User: The site on this cyanobacterial nitrate reductase mixes greasy side chains with polar groups and exposed strand backbone. A minibinder has to cover the former while satisfying the latter. How should I read comparisons between its variants?

Target: MDFFSRTNLKADSAKVKQIKTWLTETLSLDETVTISLNQLTCHEPGCPPIETAIVIMEEAPKQYKIHKSIAEIERTDIEQLIEQ

Starting binder: PPLSPRERAMFELYKAFAAARLEEIRETDDEIEYRATVNVKGERFVMRLRAPAALLLNFSPAEIGLQFLTGMMFGDPDYRHDISVEELLRVAAQ

Co-folded model of the target and the binder:
Amino acid sequence: MDFFSRTNLKADSAKVKQIKTWLTETLSLDETVTISLNQLTCHEPGCPPIETAIVIMEEAPKQYKIHKSIAEIERTDIEQLIEQ
Amino acid sequence: PPLSPRERAMFELYKAFAAARLEEIRETDDEIEYRATVNVKGERFVMRLRAPAALLLNFSPAEIGLQFLTGMMFGDPDYRHDISVEELLRVAAQ
């Protein structure tokens, strides 16, 4: 049974809201800025199977990738985006 | 500095897909399919967009539009579409 793997694909709305809050705080975003979270599969060898693309619609679209599913993202993952 | 032409085209597409009208035309246990209407630079595009339901649940229509564009731009096979991304980019760059 592989239901834990499939559970990582489903986005929990509370978790999504939490991640958007962390992004807004960490990147000092205006409340009107659109944030999109998108789970992608990585098809290359050695790549984690699930990653999350983050698109932030400020003056230009900015794209970030975290090699975790939405369910696995923690505040520290968001804070590390500043270091990139 | 001002946006490059490519950056402006990308921004136009993201705005257009966030505003897309999504009409659900099929939903199975595994997938959801939409007929999407997207306006880019005054030109109307109608396309079919399909992805696993688990990736789309709990997102707003605007978020789903952005998800499809992102998946299409990254070439993710889970985000299926019947439109040319190059054509969308070409029109967005006009």

Advisor: Every structure here, and every gain, loss or tie, is a computational estimate rather than a measurement. Each round edits the incumbent, the best binder so far, and is judged against it.

User: Would p.Phe11Asn help or hurt the interaction?

Advisor: Help, and greatly, by prediction. In the binder's first helix, Phe11 lies against target Met57, Ala60 and Pro61; the smaller, polar asparagine keeps only Pro61. The binder shifts, and its Glu63 gains a backbone hydrogen bond with target Ser36 while its Leu66 reaches target Val55. Shedding bulk may let the second helix settle better. This variant becomes the incumbent.

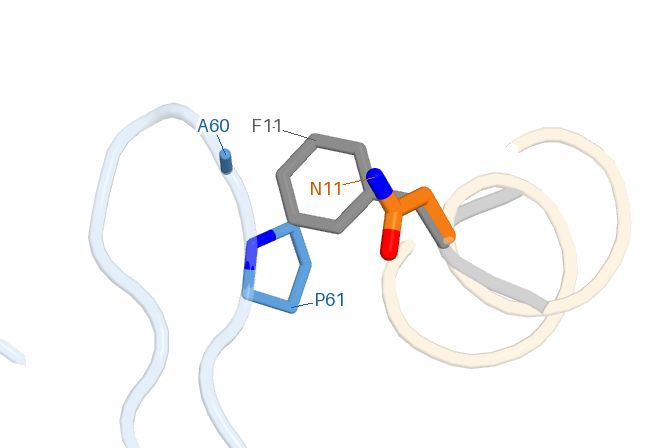
p.Phe11Asn near target Ala60 and Pro61, with the old binder overlaid on the new pose, old side chain gray, new orange and target residues blue. Each close-up shows one of several predicted models, with close polar atoms joined by dashes; the discussion ignores those that don't recur across predictions.

User: Could p.Leu66His with p.Tyr79Ser weaken the interaction?

Advisor: Yes, it is predicted to weaken it severely. The second helix's Leu66 covers target Ser36, Val55 and Met57; histidine hydrogen-bonds to Ser36 but abandons both hydrophobic partners. Serine loses loop residue Tyr79's faint contacts, and the pose moves. Lost hydrophobic cover is a plausible cause, though neither edit is isolated.

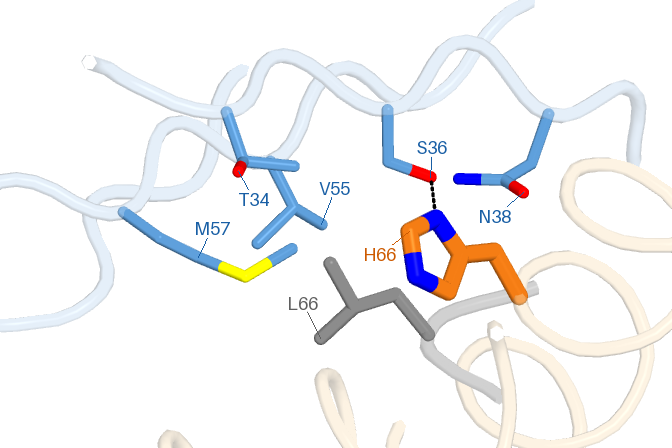
p.Leu66His beside target Ser36, Val55 and Met57.

User: Does p.Lys15Arg with p.Asp78His strengthen binding?

Advisor: Yes, modelled binding strengthens. In the first helix, Lys15 rests on target Pro61, whereas arginine hydrogen-bonds to the backbone of target Glu59. Loop residue Asp78 only grazes the target, but histidine meets target Leu9 and hydrogen-bonds to target Thr41. Either could contribute, and both are carried forward.

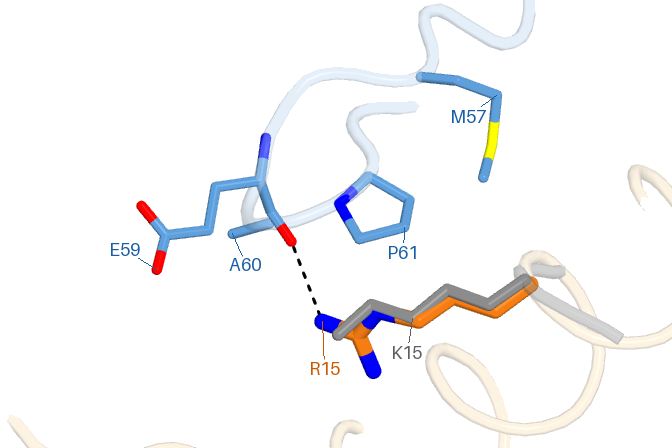
p.Lys15Arg beside target Glu59 and Pro61.

User: Consider p.Phe59Trp with p.Gln67Glu. Does that raise, lower or preserve binding?

Advisor: It lowers predicted binding sharply. The incumbent's loop residue Phe59 touches target Val16, and its helical Gln67 hydrogen-bonds with target Leu37 and Asn38. The variant cannot be placed reliably, so its contacts are unknown. Tryptophan adds bulk and glutamate replaces a hydrogen-bond donor with a charge; either might be responsible.

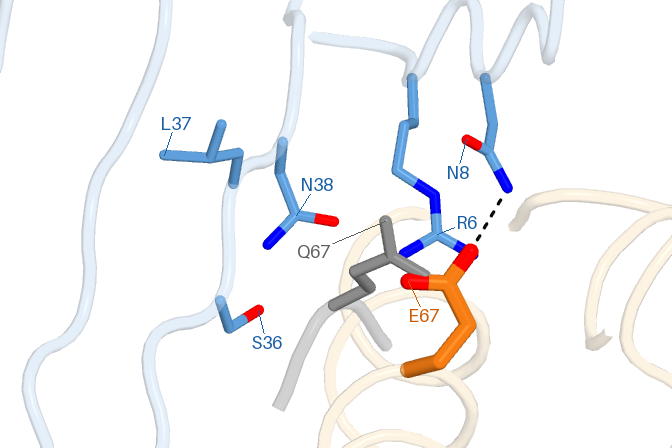
p.Gln67Glu with target Ser36, Leu37 and Asn38.

User: Is it fair to say that p.Glu63Asp with p.Asp76Tyr outperforms the incumbent?

Advisor: No, it is expected to underperform badly. Asp63, in the second helix, keeps the salt bridge to target Lys20 but loses the bond to target Ser36. In the binder's loop, Tyr76 gives up aspartate's bond to the target Thr41 backbone and reaches target Ala53 and Gln63. The binder moves and sheds first-helix contacts, which may outweigh the new ones.

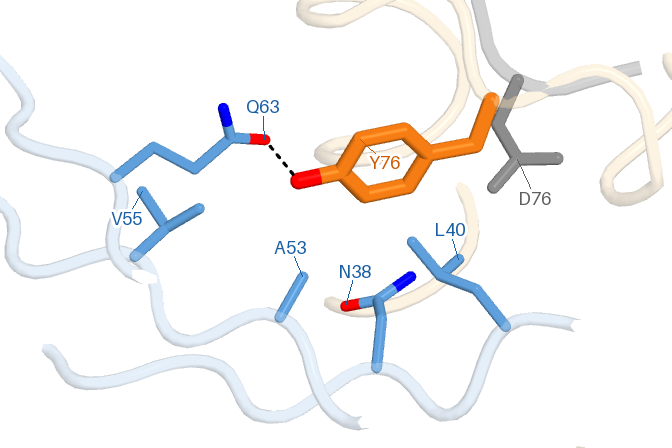
p.Asp76Tyr near target Leu40, Ala53 and Gln63, with the old binder overlaid on the new pose.

User: Is binding lower or higher after p.Arg15Ala with p.Ala62Thr?

Advisor: Neither; the prediction is essentially unchanged, so the incumbent stays. Alanine loses the bond to target Glu59, while binder position 62 only skims target Thr34 with either side chain. Arginine's hydrogen bond therefore looks dispensable.

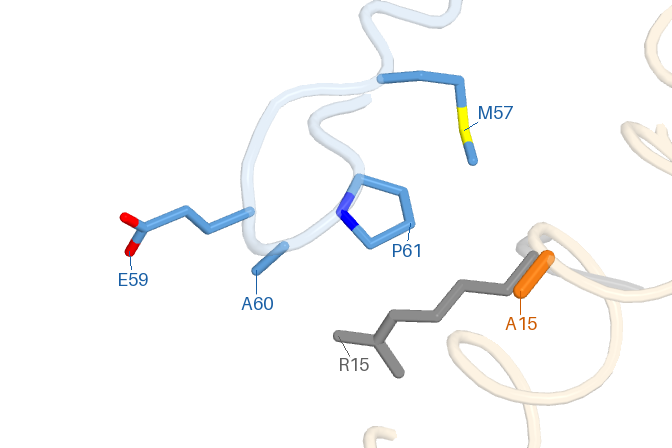
p.Arg15Ala near target Met57 and Glu59.

User: Would p.Asn11Ser with p.Thr70His help or hurt?

Advisor: Hurt, by a wide computed margin. Serine retains the contact with target Pro61. In the second helix, Thr70 hardly engages the target, whereas histidine reaches target Ala53 and hydrogen-bonds to target Gln63. Binder Leu66 loses target Val55, so the ring may disturb nearby packing, though serine could share the blame.

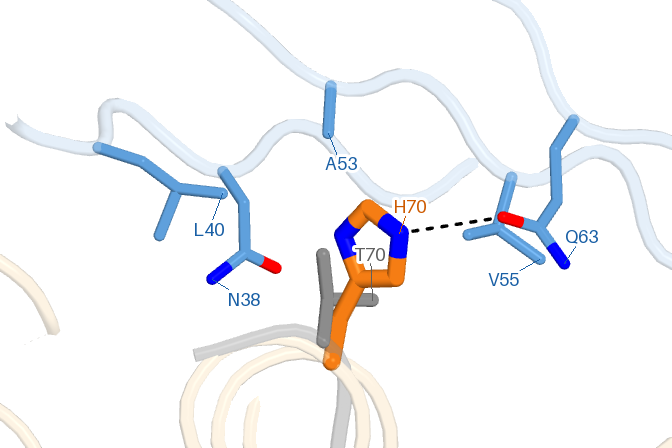
p.Thr70His among target Ala53, Val55 and Gln63.

User: Could p.Arg15Leu with p.Phe59His weaken the interaction?

Advisor: Yes, weaker binding is predicted. Leucine trades the bond to target Glu59 for contact with target Met57, and histidine only brushes target Val16, where phenylalanine sat. Since Arg15 appears replaceable, the more polar ring facing valine is the likelier cost.

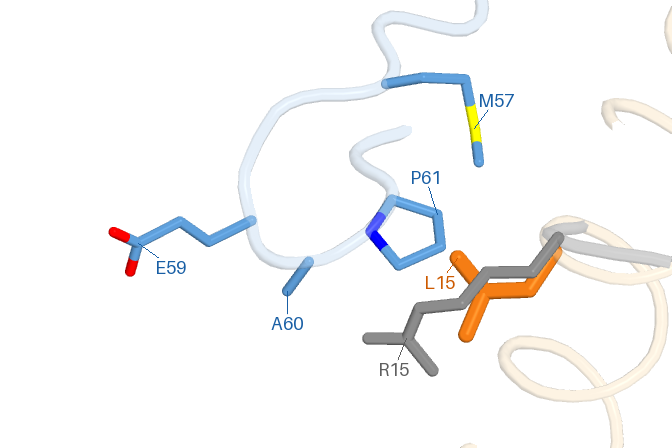
p.Arg15Leu near target Met57 and Glu59.

User: Does p.Ala18Ile with p.Gln67Asn strengthen binding?

Advisor: No, modelled binding gets much weaker. Isoleucine in the first helix fills out alanine's marginal contact with target Met57. Asparagine keeps glutamine's partners and adds a bond to target Ser36. However, binder Glu63 loses its own Ser36 bond and binder Leu66 leaves target Val55, so local gains may come at their neighbours' expense.

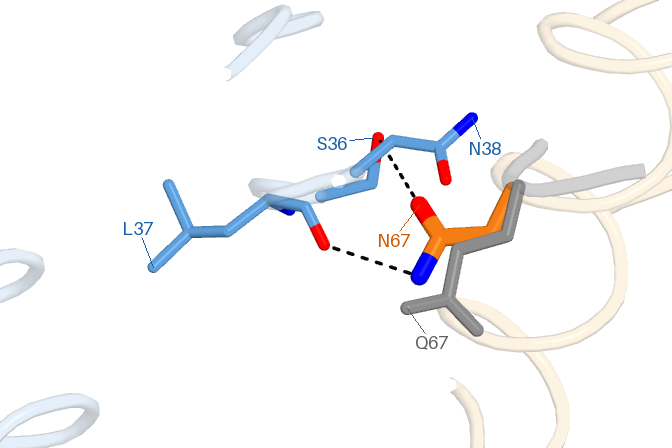
p.Gln67Asn along target Ser36, Leu37 and Asn38.

User: Consider p.Arg15Phe with p.Phe74Tyr. Is binding raised, lowered or preserved?

Advisor: Preserved, in the prediction, and neither edit is kept. Phe15 lies against target Met57 and Pro61 instead of bonding to Glu59. In the second helix, Phe74 contacts target Leu40, Cys42 and Glu51; tyrosine loses Cys42 but hydrogen-bonds to Glu51. Both look like even trades.

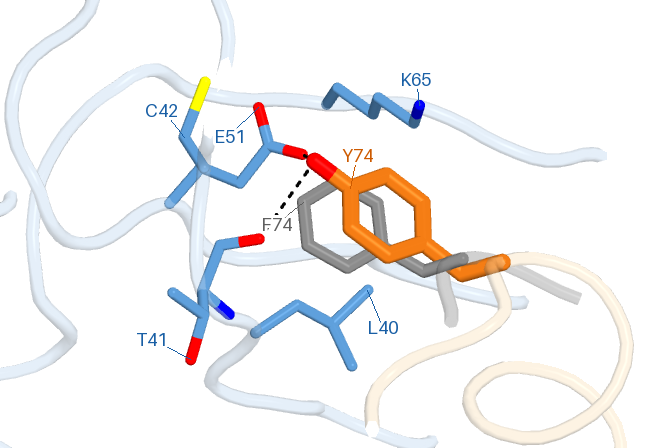
p.Phe74Tyr beside target Leu40, Cys42 and Glu51.

User: Does the variant with p.Glu63Tyr and p.Phe74Trp outperform the incumbent?

Advisor: No, it is predicted to fall far short. Tyr63 reaches target Ser36 and Leu37 but, being uncharged, forfeits the salt bridge to target Lys20. Trp74 keeps target Leu40 while exchanging Cys42 and Glu51 for Ala53 and Gln63. The pose changes, suggesting that the added bulk fits the previous arrangement poorly.

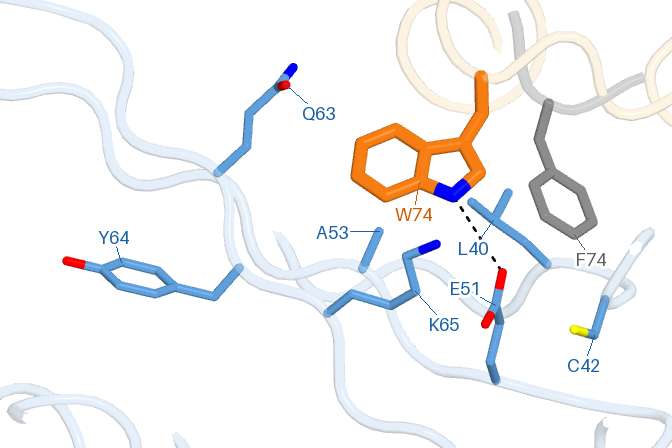
p.Phe74Trp among target Leu40, Glu51, Ala53 and Gln63.

User: Is binding lower or higher after p.Gly71Phe with p.His78Phe?

Advisor: Much lower, as computed. Gly71, in the second helix, just reaches target Asn38 and Leu40, and a ring there gains no firm contact. Phe78 touches target Phe4 and Leu9 but cannot make histidine's hydrogen bond to target Thr41. Binder Phe74 also loses target Glu51, perhaps through crowding.

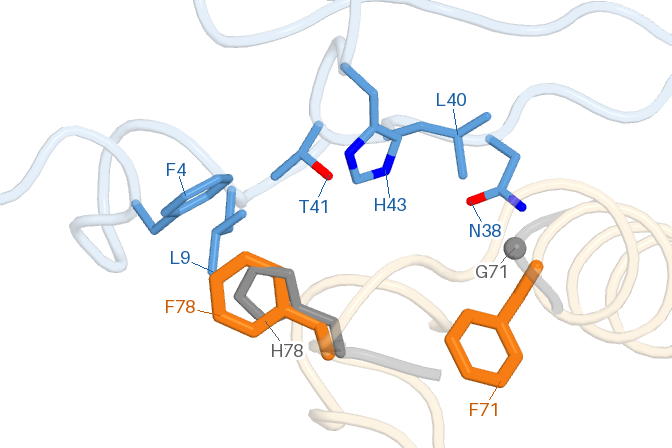
p.His78Phe and p.Gly71Phe near target Phe4, Leu9, Asn38 and Thr41.

User: Would p.Gly71Ala with p.Asp76Asn help or hurt?

Advisor: Hurt, with a large predicted loss. Alanine adds no real packing. Binder Asp76 sits against target Leu40 and bonds to the Thr41 backbone, whereas asparagine turns to target Asn38 and the Gln39 backbone. An amide can donate hydrogen bonds as well as accept them, which may explain the switch, but either edit could cause the loss.

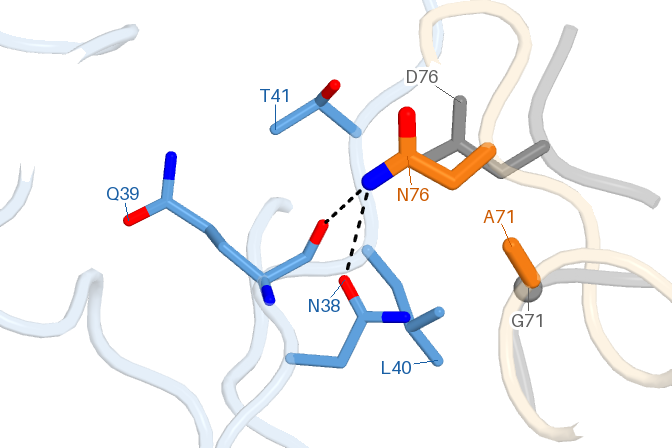
p.Asp76Asn and p.Gly71Ala along target Asn38 through Thr41.

User: Could p.Arg15Ser with p.Gly71Ile weaken the interaction?

Advisor: Yes, a steep drop is expected. Serine loses the bond to target Glu59. Isoleucine presses on target Asn38, while binder Leu66, Phe74 and Asp76 each lose a partner. All three variants replacing Gly71 fare poorly, suggesting that a side chain there hinders close approach, although each carries a second edit.

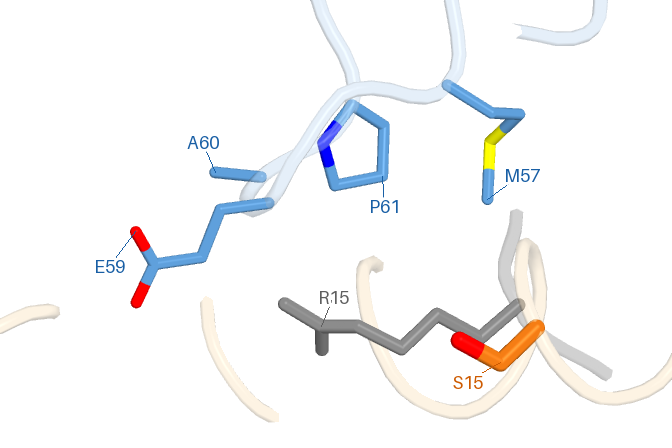
p.Arg15Ser near target Met57 and Glu59.

User: Does p.Ala54Gly with p.Glu63Asp strengthen binding?

Advisor: No, predicted binding is far weaker. Glycine removes the loop methyl group resting on target Lys10. Asp63 again holds target Lys20 but loses Ser36, the pose shifts, and binder Gln67 releases the target Leu37 backbone. The salt bridge alone seems insufficient; glutamate's extra reach may matter.

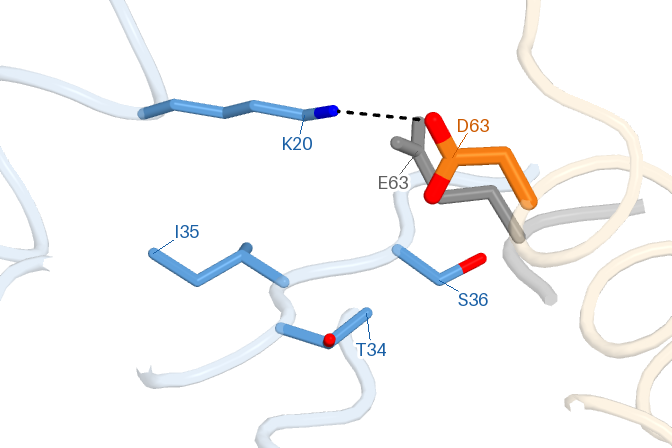
p.Glu63Asp near target Lys20 and Ser36.

User: Consider p.Asn11Met with p.Leu55Val. Does that raise, lower or preserve binding?

Advisor: It lowers modelled binding substantially. Methionine touches target Pro61, as asparagine does. The shorter valine loses loop residue Leu55's contact with target Leu9, and neighbouring Ala54 leaves target Lys10. That loop may loosen, though renewed bulk at position 11 could also count.

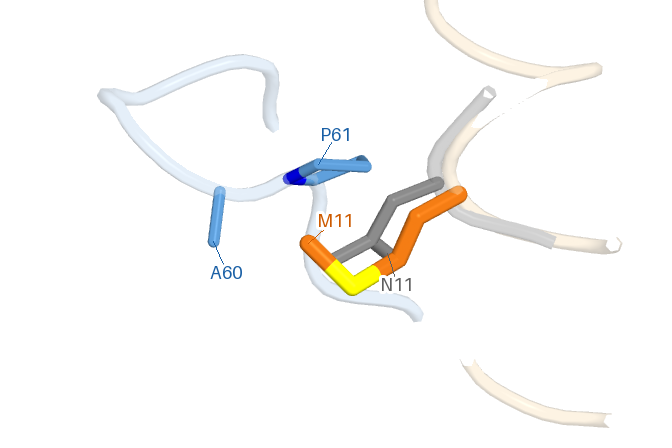
p.Asn11Met beside target Ala60 and Pro61.

User: Is it fair to say that p.Met10Glu with p.Tyr14Arg outperforms the incumbent?

Advisor: Yes, it is predicted to bind better, and both edits join the incumbent. In the first helix, Tyr14 lies across target Val55, Met57, Pro61 and Gln63. Arginine, with its long stem and polar tip, keeps Met57 and Pro61 and hydrogen-bonds to Gln63. Binder Asn11 also gains a bond to the target Pro61 backbone. Position 10 makes no lasting contact before or after, but an indirect contribution remains possible.

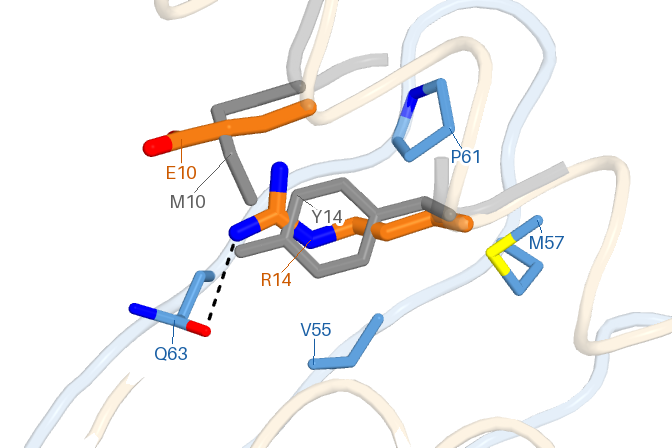
p.Tyr14Arg and p.Met10Glu with target Met57, Pro61 and Gln63.

User: Is binding lower or higher after p.Arg14Lys with p.Gln67Lys?

Advisor: Neither; computed binding is about level, and the incumbent stands. Lys14 loses the hydrogen bond to target Gln63 but covers target Val55. Lys67 preserves glutamine's bonds with target Leu37 and Asn38 and adds another to Asn38. A long hydrogen-bond donor seems acceptable at both positions.

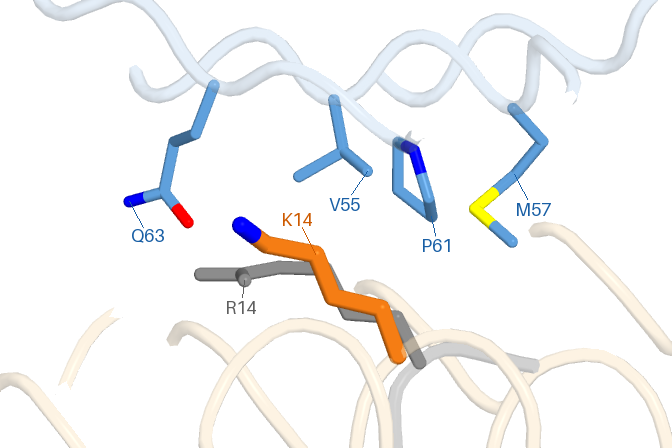
p.Arg14Lys across target Val55, Met57, Pro61 and Gln63.

User: Would p.Thr70Leu with p.Phe74Trp help or hurt?

Advisor: Hurt, and heavily, by prediction. Leucine extends threonine's contact with target Asn38 to Val55 and Gln63. Tryptophan loses target Cys42 but bonds to the target Thr41 backbone, while binder Asn11 loses its bond to target Pro61. The contacts do not readily explain so large a drop.

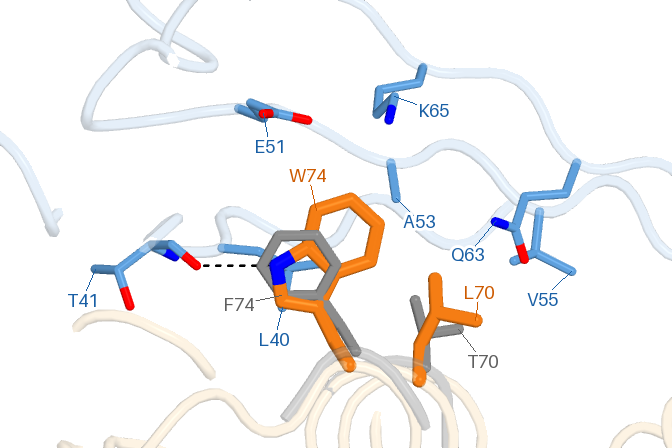
p.Phe74Trp and p.Thr70Leu near target Leu40, Thr41, Val55 and Gln63.

User: Which design ranks highest overall?

Advisor: The one carrying p.Met10Glu, p.Phe11Asn, p.Tyr14Arg, p.Lys15Arg and p.Asp78His. It has a confidently modelled interface and is predicted to bind far better than the start.

Its sequence: PPLSPRERAENELRRAFAAARLEEIRETDDEIEYRATVNVKGERFVMRLRAPAALLLNFSPAEIGLQFLTGMMFGDPHYRHDISVEELLRVAAQ

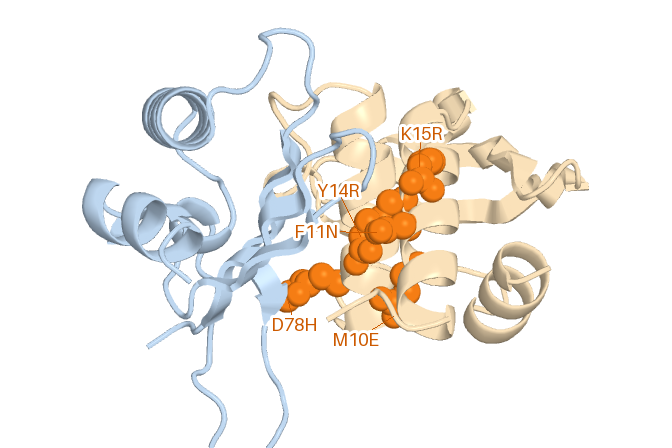
The whole final complex, target pale blue and binder pale orange, with side chains that differ from the start as orange spheres.

User: What does this target want from a binder?

Advisor: The predictions favor a second helix lying close against the target's strands. Binder Glu63 offers a long acid to target Lys20 and also bonds with Ser36, while a long donor at position 67, glutamine or lysine, serves target Leu37 and Asn38. Binder Leu66 covers hydrophobic target Val55 and Met57, and phenylalanine or tyrosine at 74 covers target Leu40.

On the first helix, they favor asparagine over phenylalanine at 11, the only edit assessed alone, and a long basic residue at 14; position 15 is more forgiving. In the loops, binder Ala54, Leu55 and Phe59 give nonpolar cover to target Leu9, Lys10 and Val16, and binder Asp76 holds the target Thr41 backbone. Binder Tyr79 bonds to target Asn38, whereas His78, though retained, is not among the final steady contacts.

With the caution that paired edits blur blame, the predictions argue against replacing Gly71 or Asp76, enlarging Thr70, putting tryptophan at 74, shortening or neutralizing Glu63, putting an acid or a shorter amide at 67, and making the hydrophobic contacts at 54, 55, 59 and 66 smaller or more polar.